Biochemist: What are the two sequences?

Structural biologist: The target is the major strawberry allergen Fra a 1.06-like protein from Tripterygium wilfordii: MGVFTFESENCSTIPPAKLFKAYVLEGYKLFPKVVPHAIKNVEILEGDGGAGSILKLHFGEASPEFRYATHKIELVDKANLLFNYSVIEGDILRDVVEKISFETKVVPTGDGGSIWKSKGTYYTKGDFVLEEDKVKAADDKAKELFKAVQEYVLAHLDEF

The starting design is a 64-residue minibinder: MSEDDYAILMALQFLIQEFKAYFVIVGDDDNYSDEDYDKVFESFADALFEIVDAFVEEKRKENN

Structure prediction before any mutation:
């Protein structure tokens, strides 16, 4: 079993308190309503959604390669905007990763937006290895995708 | 920005972070070709832009 840790940052125009509230406190109820073809529902298997809870996320056709992920909520610190959770089950782990632990923090940018900081620790099975260059490539593609969709949304909001 | 505007952006950011974890793992899986990786990523990206297009169209209807 190997242990691989990677850090990432994502910038957005979303205010810090709103981003934290969505990701941590209300997103599991909100997101299925907003994007039902991507997130069908979120099932609470244990707990009330706070620390110690186990949640099962069911994905739709926008995610054809995987159908679900099970999250364990490890830490919720609203005062410091800290949120830690683990992916303990799901198609995303494939037969090669045991779990992924995420430590996240939301940081204000001073212009009303946020930086979402994430530290992911992947616990691998057997001799599966995560190469740093390939992990960075996936992270860069995700950052570029979010930047593109955010700009697309913002450009069309100017029409109204 | 309206509450709906923030909701769509937050949902898109959430989806991208979930899917990134998948691509981190399959990017190092010898049984997963680079061609399949690119096709799946492009399909996911296309799906996200379709979600945005539907959202924008709904906003246009509400404002007319």

Biochemist: Where does it sit?

Structural biologist: Its first helix runs through a largely hydrophobic cleft lined by the target's Tyr23, Phe31 and Phe146, reaching Arg94 and Phe128. Its second follows the target's C-terminal helix, past Leu145 and Tyr152. All structures and outcomes here are computed, and none is measured.

Biochemist: The first round makes I16V, I25Y and V26A in the binder's first helix. What happens?

Structural biologist: They are expected to hurt badly. Val16 keeps its neighbors, but Ala26 loses the target's Arg94. Tyr25 hydrogen-bonds to the target's Ile92 backbone while leaving Tyr122, so the ring may fit poorly.

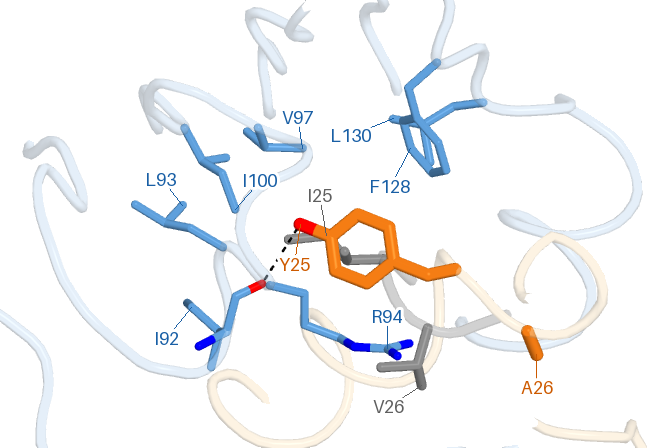
I25Y and V26A near Ile92, Arg94 and Phe128, with old side chains gray, new ones orange and target residues blue. In every panel, a dashed line is a polar contact in that particular model; only those that persist from model to model count as bonds in the text.

Biochemist: Back on the starting design, what about E3K, with F44M and A45I in the second helix?

Structural biologist: That set is expected to hurt a lot. Reversing position 3's charge removes a salt bridge to the target's Lys18. Met44 trades the target's Leu145 for Phe66, and Ile45 adds bulk without new partners.

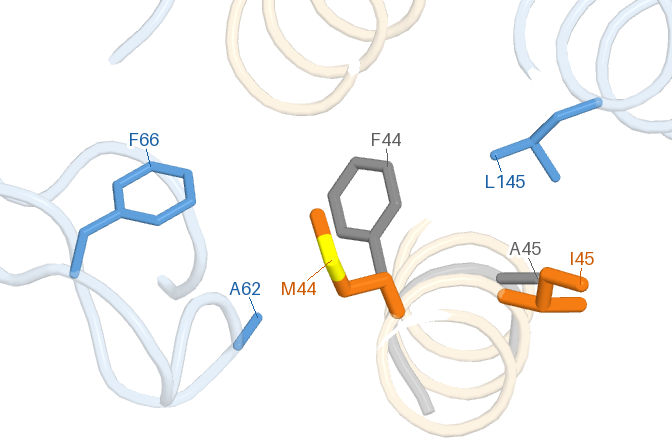
F44M and A45I near the target's Phe66 and Leu145.

Biochemist: And D38G, F44M and K59R, all in the second helix?

Structural biologist: Expect these to hurt severely. Gly38 forfeits a salt bridge to the target's Lys141 and may loosen the helix. Met44 again leaves the target's Leu145, while Arg59 retains Phe160.

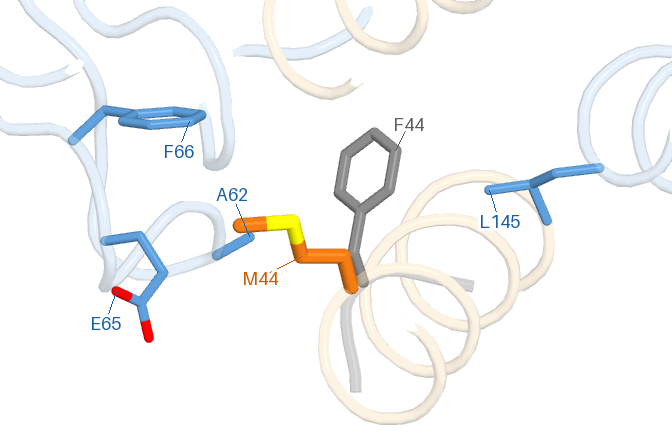
F44M amid the target's Glu65, Phe66 and Leu145.

Biochemist: How do A7Y, A45L and F49L fare?

Structural biologist: They are expected to hurt greatly. Tyr7 gains a hydrogen bond to the target's Glu26, and Leu45 stays against Leu145. But Leu49 loses the target's Ala148, Val149 and Tyr152, a patch that probably needs the ring's reach.

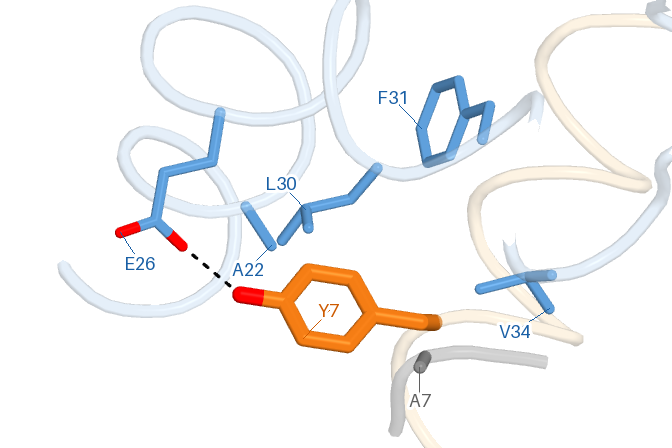
A7Y beside the target's Ala22, Glu26 and Leu30.

Biochemist: What about L12F, Q17D and F41N?

Structural biologist: The combination is expected to hurt. Phe12 reaches more target valines, and Asp17 exchanges the target's Trp116 for a hydrogen bond to Tyr23. Burying that charge may be costly, and the small, polar Asn41 no longer covers the target's Leu145.

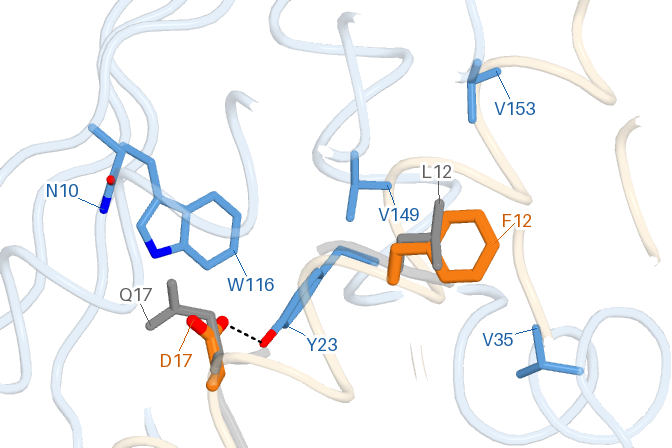
L12F and Q17D near the target's Tyr23, Val35 and Val149.

Biochemist: Suppose the first helix takes E3R, I16M and I25F.

Structural biologist: That is expected to hurt heavily. Arg3 switches its salt bridge from the target's Lys18 to Glu26, and Met16 keeps the same partners. Phe25 leaves the target's Arg94 but meets more hydrophobic residues, so contacts alone don't explain the drop.

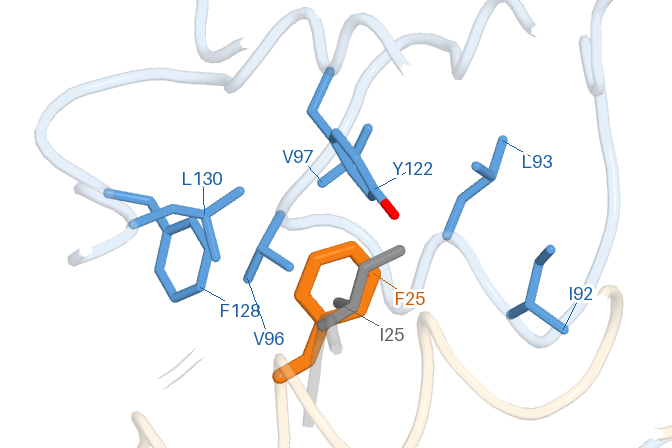
I25F among the target's Ile92, Val97 and Phe128.

Biochemist: And Y22W, D53E and K59E?

Structural biologist: These are expected to hurt. Trp22 reaches the target's Arg94 but drops the hydrogen bond to Glu65. The longer Glu53 loses its hydrogen bond to the target's Tyr152, and Glu59 shifts from Phe160 to Leu157.

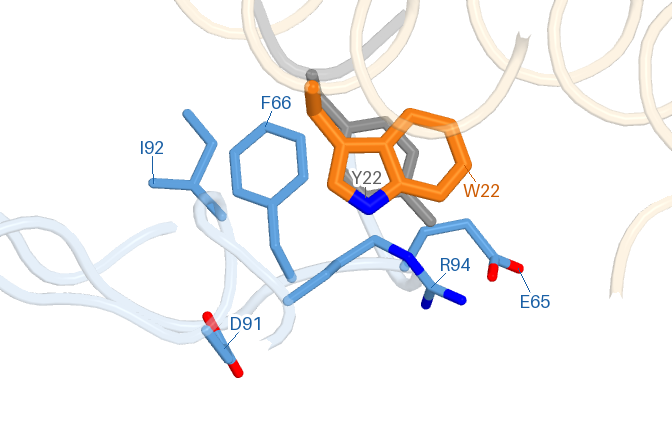
Y22W beside the target's Glu65, Phe66 and Arg94.

Biochemist: What do L9Y, F14L and N63W do?

Structural biologist: They are expected to hurt sharply. Tyr9 adds the target's Leu154, and Trp63 stays against Phe160. Leu14, however, falls short of the target's Ile39 and Leu57, plausibly leaving a hollow that phenylalanine fills.

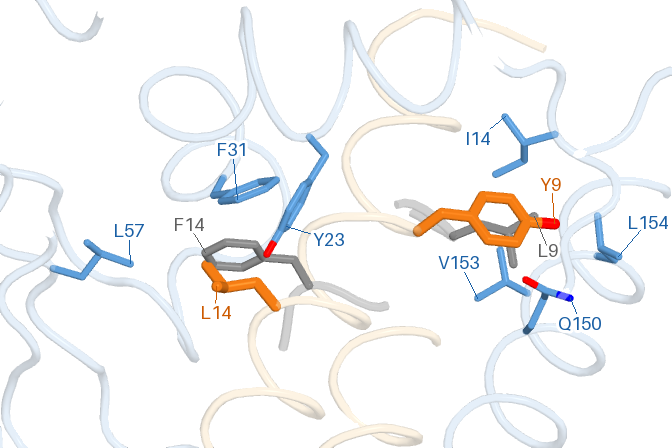
L9Y and F14L near the target's Phe31, Leu57 and Leu154.

Biochemist: How about L12F, L15F and F44M?

Structural biologist: Together they are expected to hurt. Phe12 adds the target's Val35, but Phe15 turns from Val35 and Ile39 toward Phe59. Met44 leaves the target's Leu145, as does the binder's Phe41, which may weaken the second helix's seating.

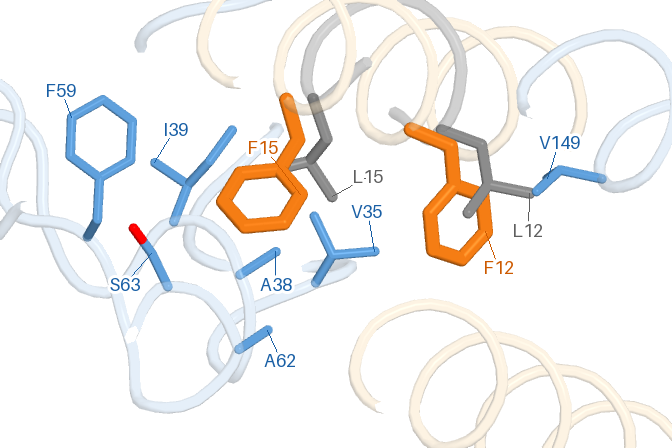
L15F and L12F near the target's Val35, Ile39 and Phe59.

Biochemist: And L9I, Y22M and V24I, in the first helix?

Structural biologist: These are expected to help, and all carry forward in the best design so far. Ile9 adds the target's Phe146 and Leu154. Met22 gives up the hydrogen bond to the target's Glu65 but reaches Arg94, while Ile24 keeps its neighbors. Better nonpolar fit may be responsible, though no single mutation can be credited.

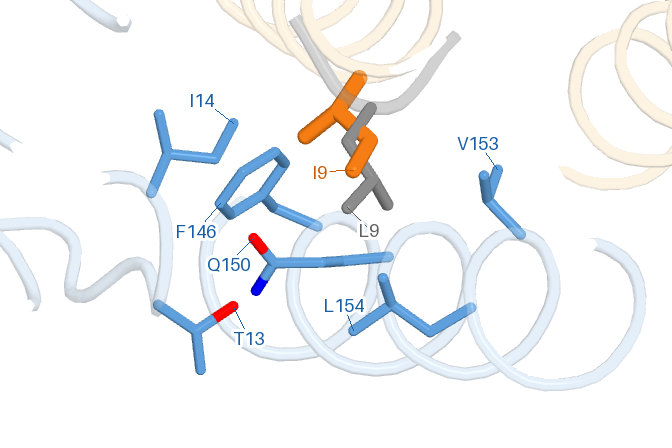
L9I among the target's Ile14, Phe146 and Leu154.

Biochemist: Building on that, what about I8M, I25M and L48P?

Structural biologist: The set is expected to hurt badly. Met8 settles against the target's Val34 and Val153, and Met25 trades Arg94 for Val96. Pro48 loses the target's Leu145 and, lacking a backbone NH, probably disrupts the second helix.

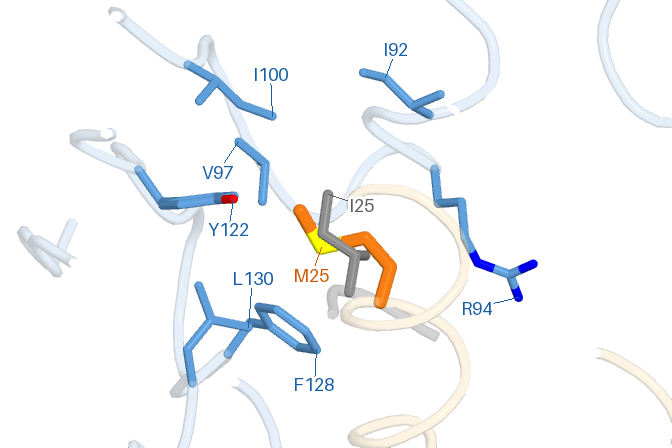
I25M near the target's Arg94, Val97 and Phe128.

Biochemist: What comes of Y6K, M10A and I51L?

Structural biologist: They are expected to make little difference and aren't kept. Lys6 retains the target's Ile14 and Lys18 despite the like charge. Ala10 loses the target's Ile14 and Leu19, while Leu51 still covers Val35 and Ala38.

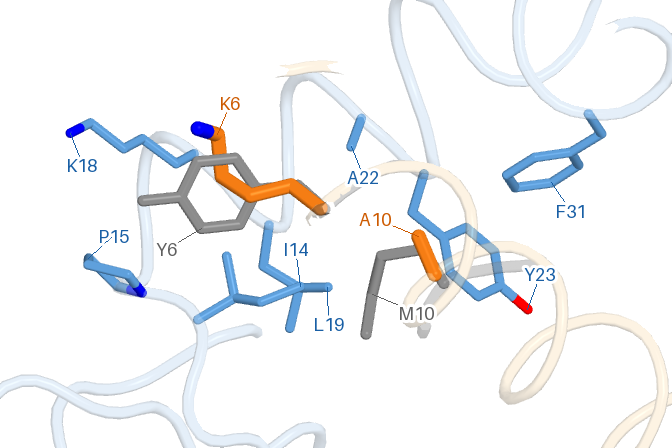
M10A and Y6K near the target's Ile14, Lys18 and Phe31.

Biochemist: And I8L, I25V and F41Y?

Structural biologist: No real change is expected, so the best design so far stays. Leu8 meets the target's Val153, and Val25 holds Arg94, Val97 and Tyr122 without Phe128. Tyr41 preserves the ring against the target's Leu145 and hydrogen-bonds to the Lys141 backbone.

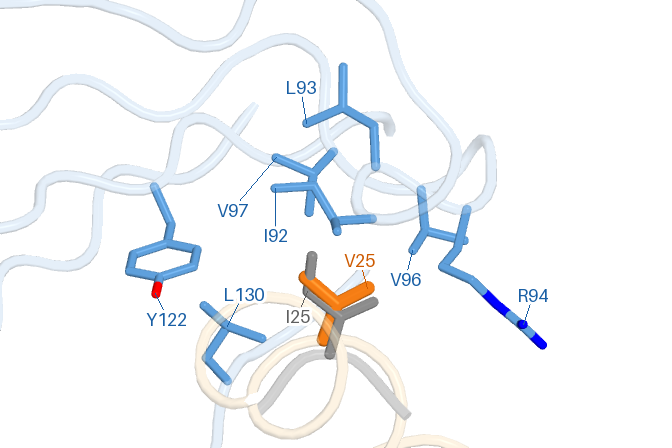
I25V beside the target's Arg94, Val97 and Tyr122.

Biochemist: What if Y6K and M10A come with F41Y?

Structural biologist: That is expected neither to help nor to hurt, and it isn't kept. Lys6 keeps its neighbors, Ala10 retains only the target's Ala22 and Phe31, and Tyr41 makes its backbone hydrogen bond but leaves Leu145. Large side chains at 6 and 10 appear dispensable.

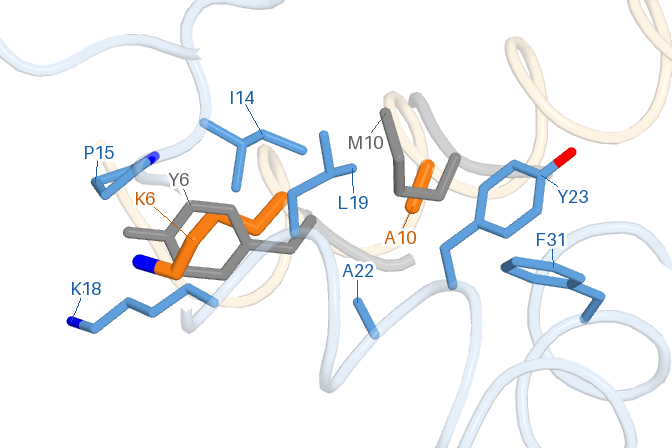
M10A and Y6K near the target's Lys18, Ala22 and Phe31.

Biochemist: How do Y6E, A11Q and Y37F turn out?

Structural biologist: They are expected to hurt a great deal. Glu6 forms a salt bridge with the target's Lys18 but loses Ile14, and Phe37 meets Lys141. Gln11 brings a larger, polar group against the target's Phe31 and Val34, where alanine probably fits better.

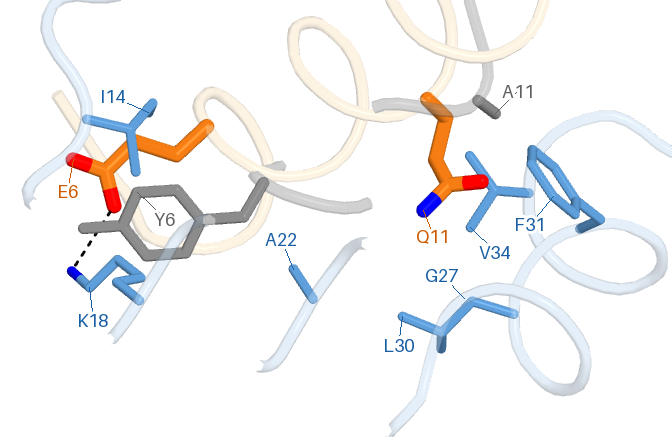
A11Q and Y6E near the target's Lys18, Phe31 and Val34.

Biochemist: And F41V, F44L and V56Q, in the second helix?

Structural biologist: Expect them to hurt severely. Val41 and Leu44 both lose the target's Leu145, and Gln56 keeps Phe160 but loses His156. Removing the rings likely strips away nonpolar cover.

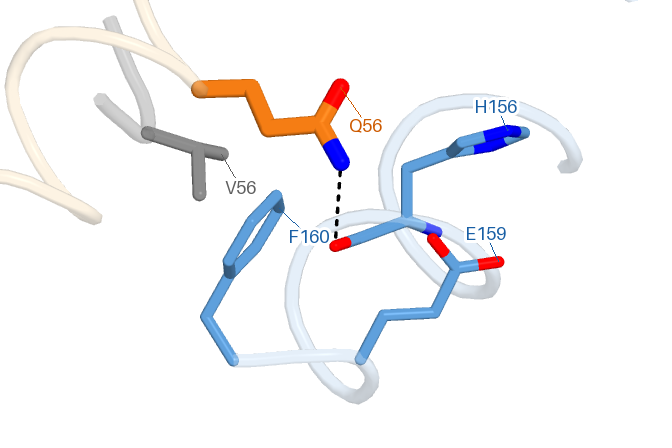
V56Q near the target's His156 and Phe160.

Biochemist: What about A45G, D53T and N63Q?

Structural biologist: Those are expected to hurt. Gly45 only grazes the target's Leu145 and may destabilize the helix. Thr53 loses the hydrogen bond to the target's Tyr152, while Gln63 retains Phe160.

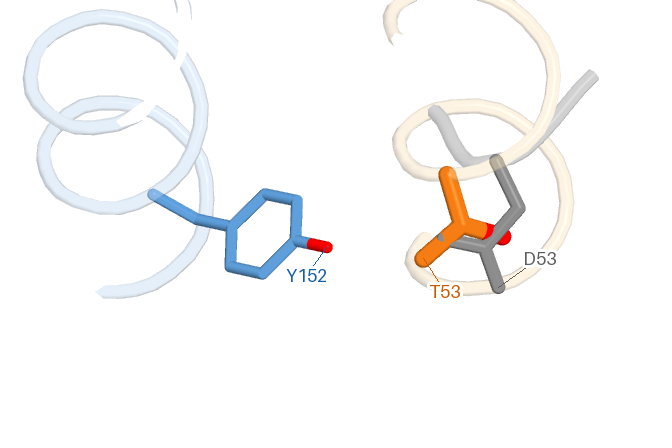
D53T beside the target's Tyr152.

Biochemist: And S2T, A21T and D29Q?

Structural biologist: They are expected to help, and all are kept. Thr2, in the N-terminal loop, makes no lasting target contact. In the first helix, Thr21 now rests against the target's Ile92, and Gln29 gains Val96 and Phe128. An uncharged side chain may suit that hydrophobic patch, though the individual contributions are unresolved.

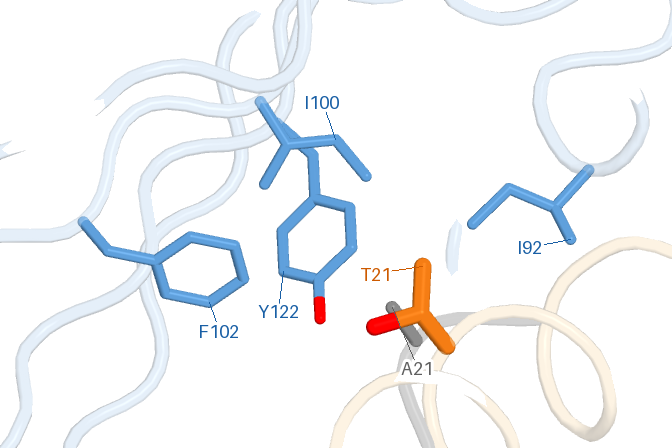
A21T near the target's Ile92, Ile100 and Tyr122.

Biochemist: Which design comes out best overall?

Structural biologist: The one combining S2T, L9I, A21T, Y22M, V24I and D29Q, which is expected to improve on the start and has a confidently predicted interface: MTEDDYAIIMALQFLIQEFKTMFIIVGDQDNYSDEDYDKVFESFADALFEIVDAFVEEKRKENN

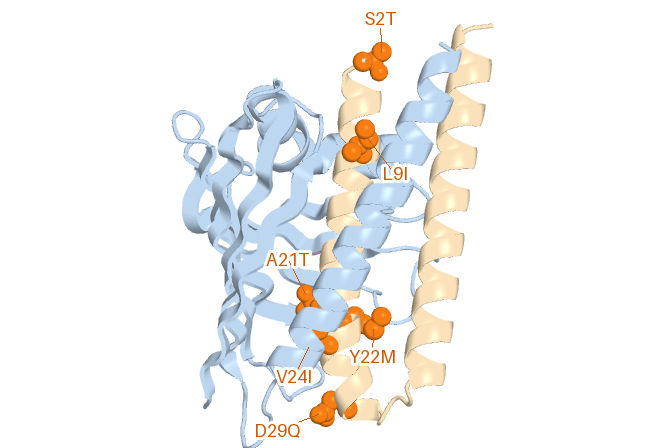
The final complex, with the target pale blue, the binder pale orange and side chains changed from the start as orange spheres.

Biochemist: So what does this target want from a binder?

Structural biologist: The predictions favor a snug, mostly nonpolar first helix, though grouped mutations make each preference an inference. The binder's Ile9 meets the target's Phe146 and Leu154, small Ala11 faces Phe31, and Phe14 reaches Ile39 and Leu57. Farther along, they favor uncharged Thr21, Met22, Ile24 and Gln29, with isoleucine or valine at 25 beside the target's Arg94. Positions 6 and 10 look forgiving.

On the second helix, they favor aromatics at 41, 44 and 49, with Ala45 and Leu48, covering the target's Leu145 to Tyr152. They also favor keeping the binder's Asp53 hydrogen-bonded to the target's Tyr152, and Glu3 near the target's lysines. They disfavor glycine or proline within that second helix, smaller replacements for the binder's phenylalanines, polar bulk at 11, and aromatics or methionine at 25.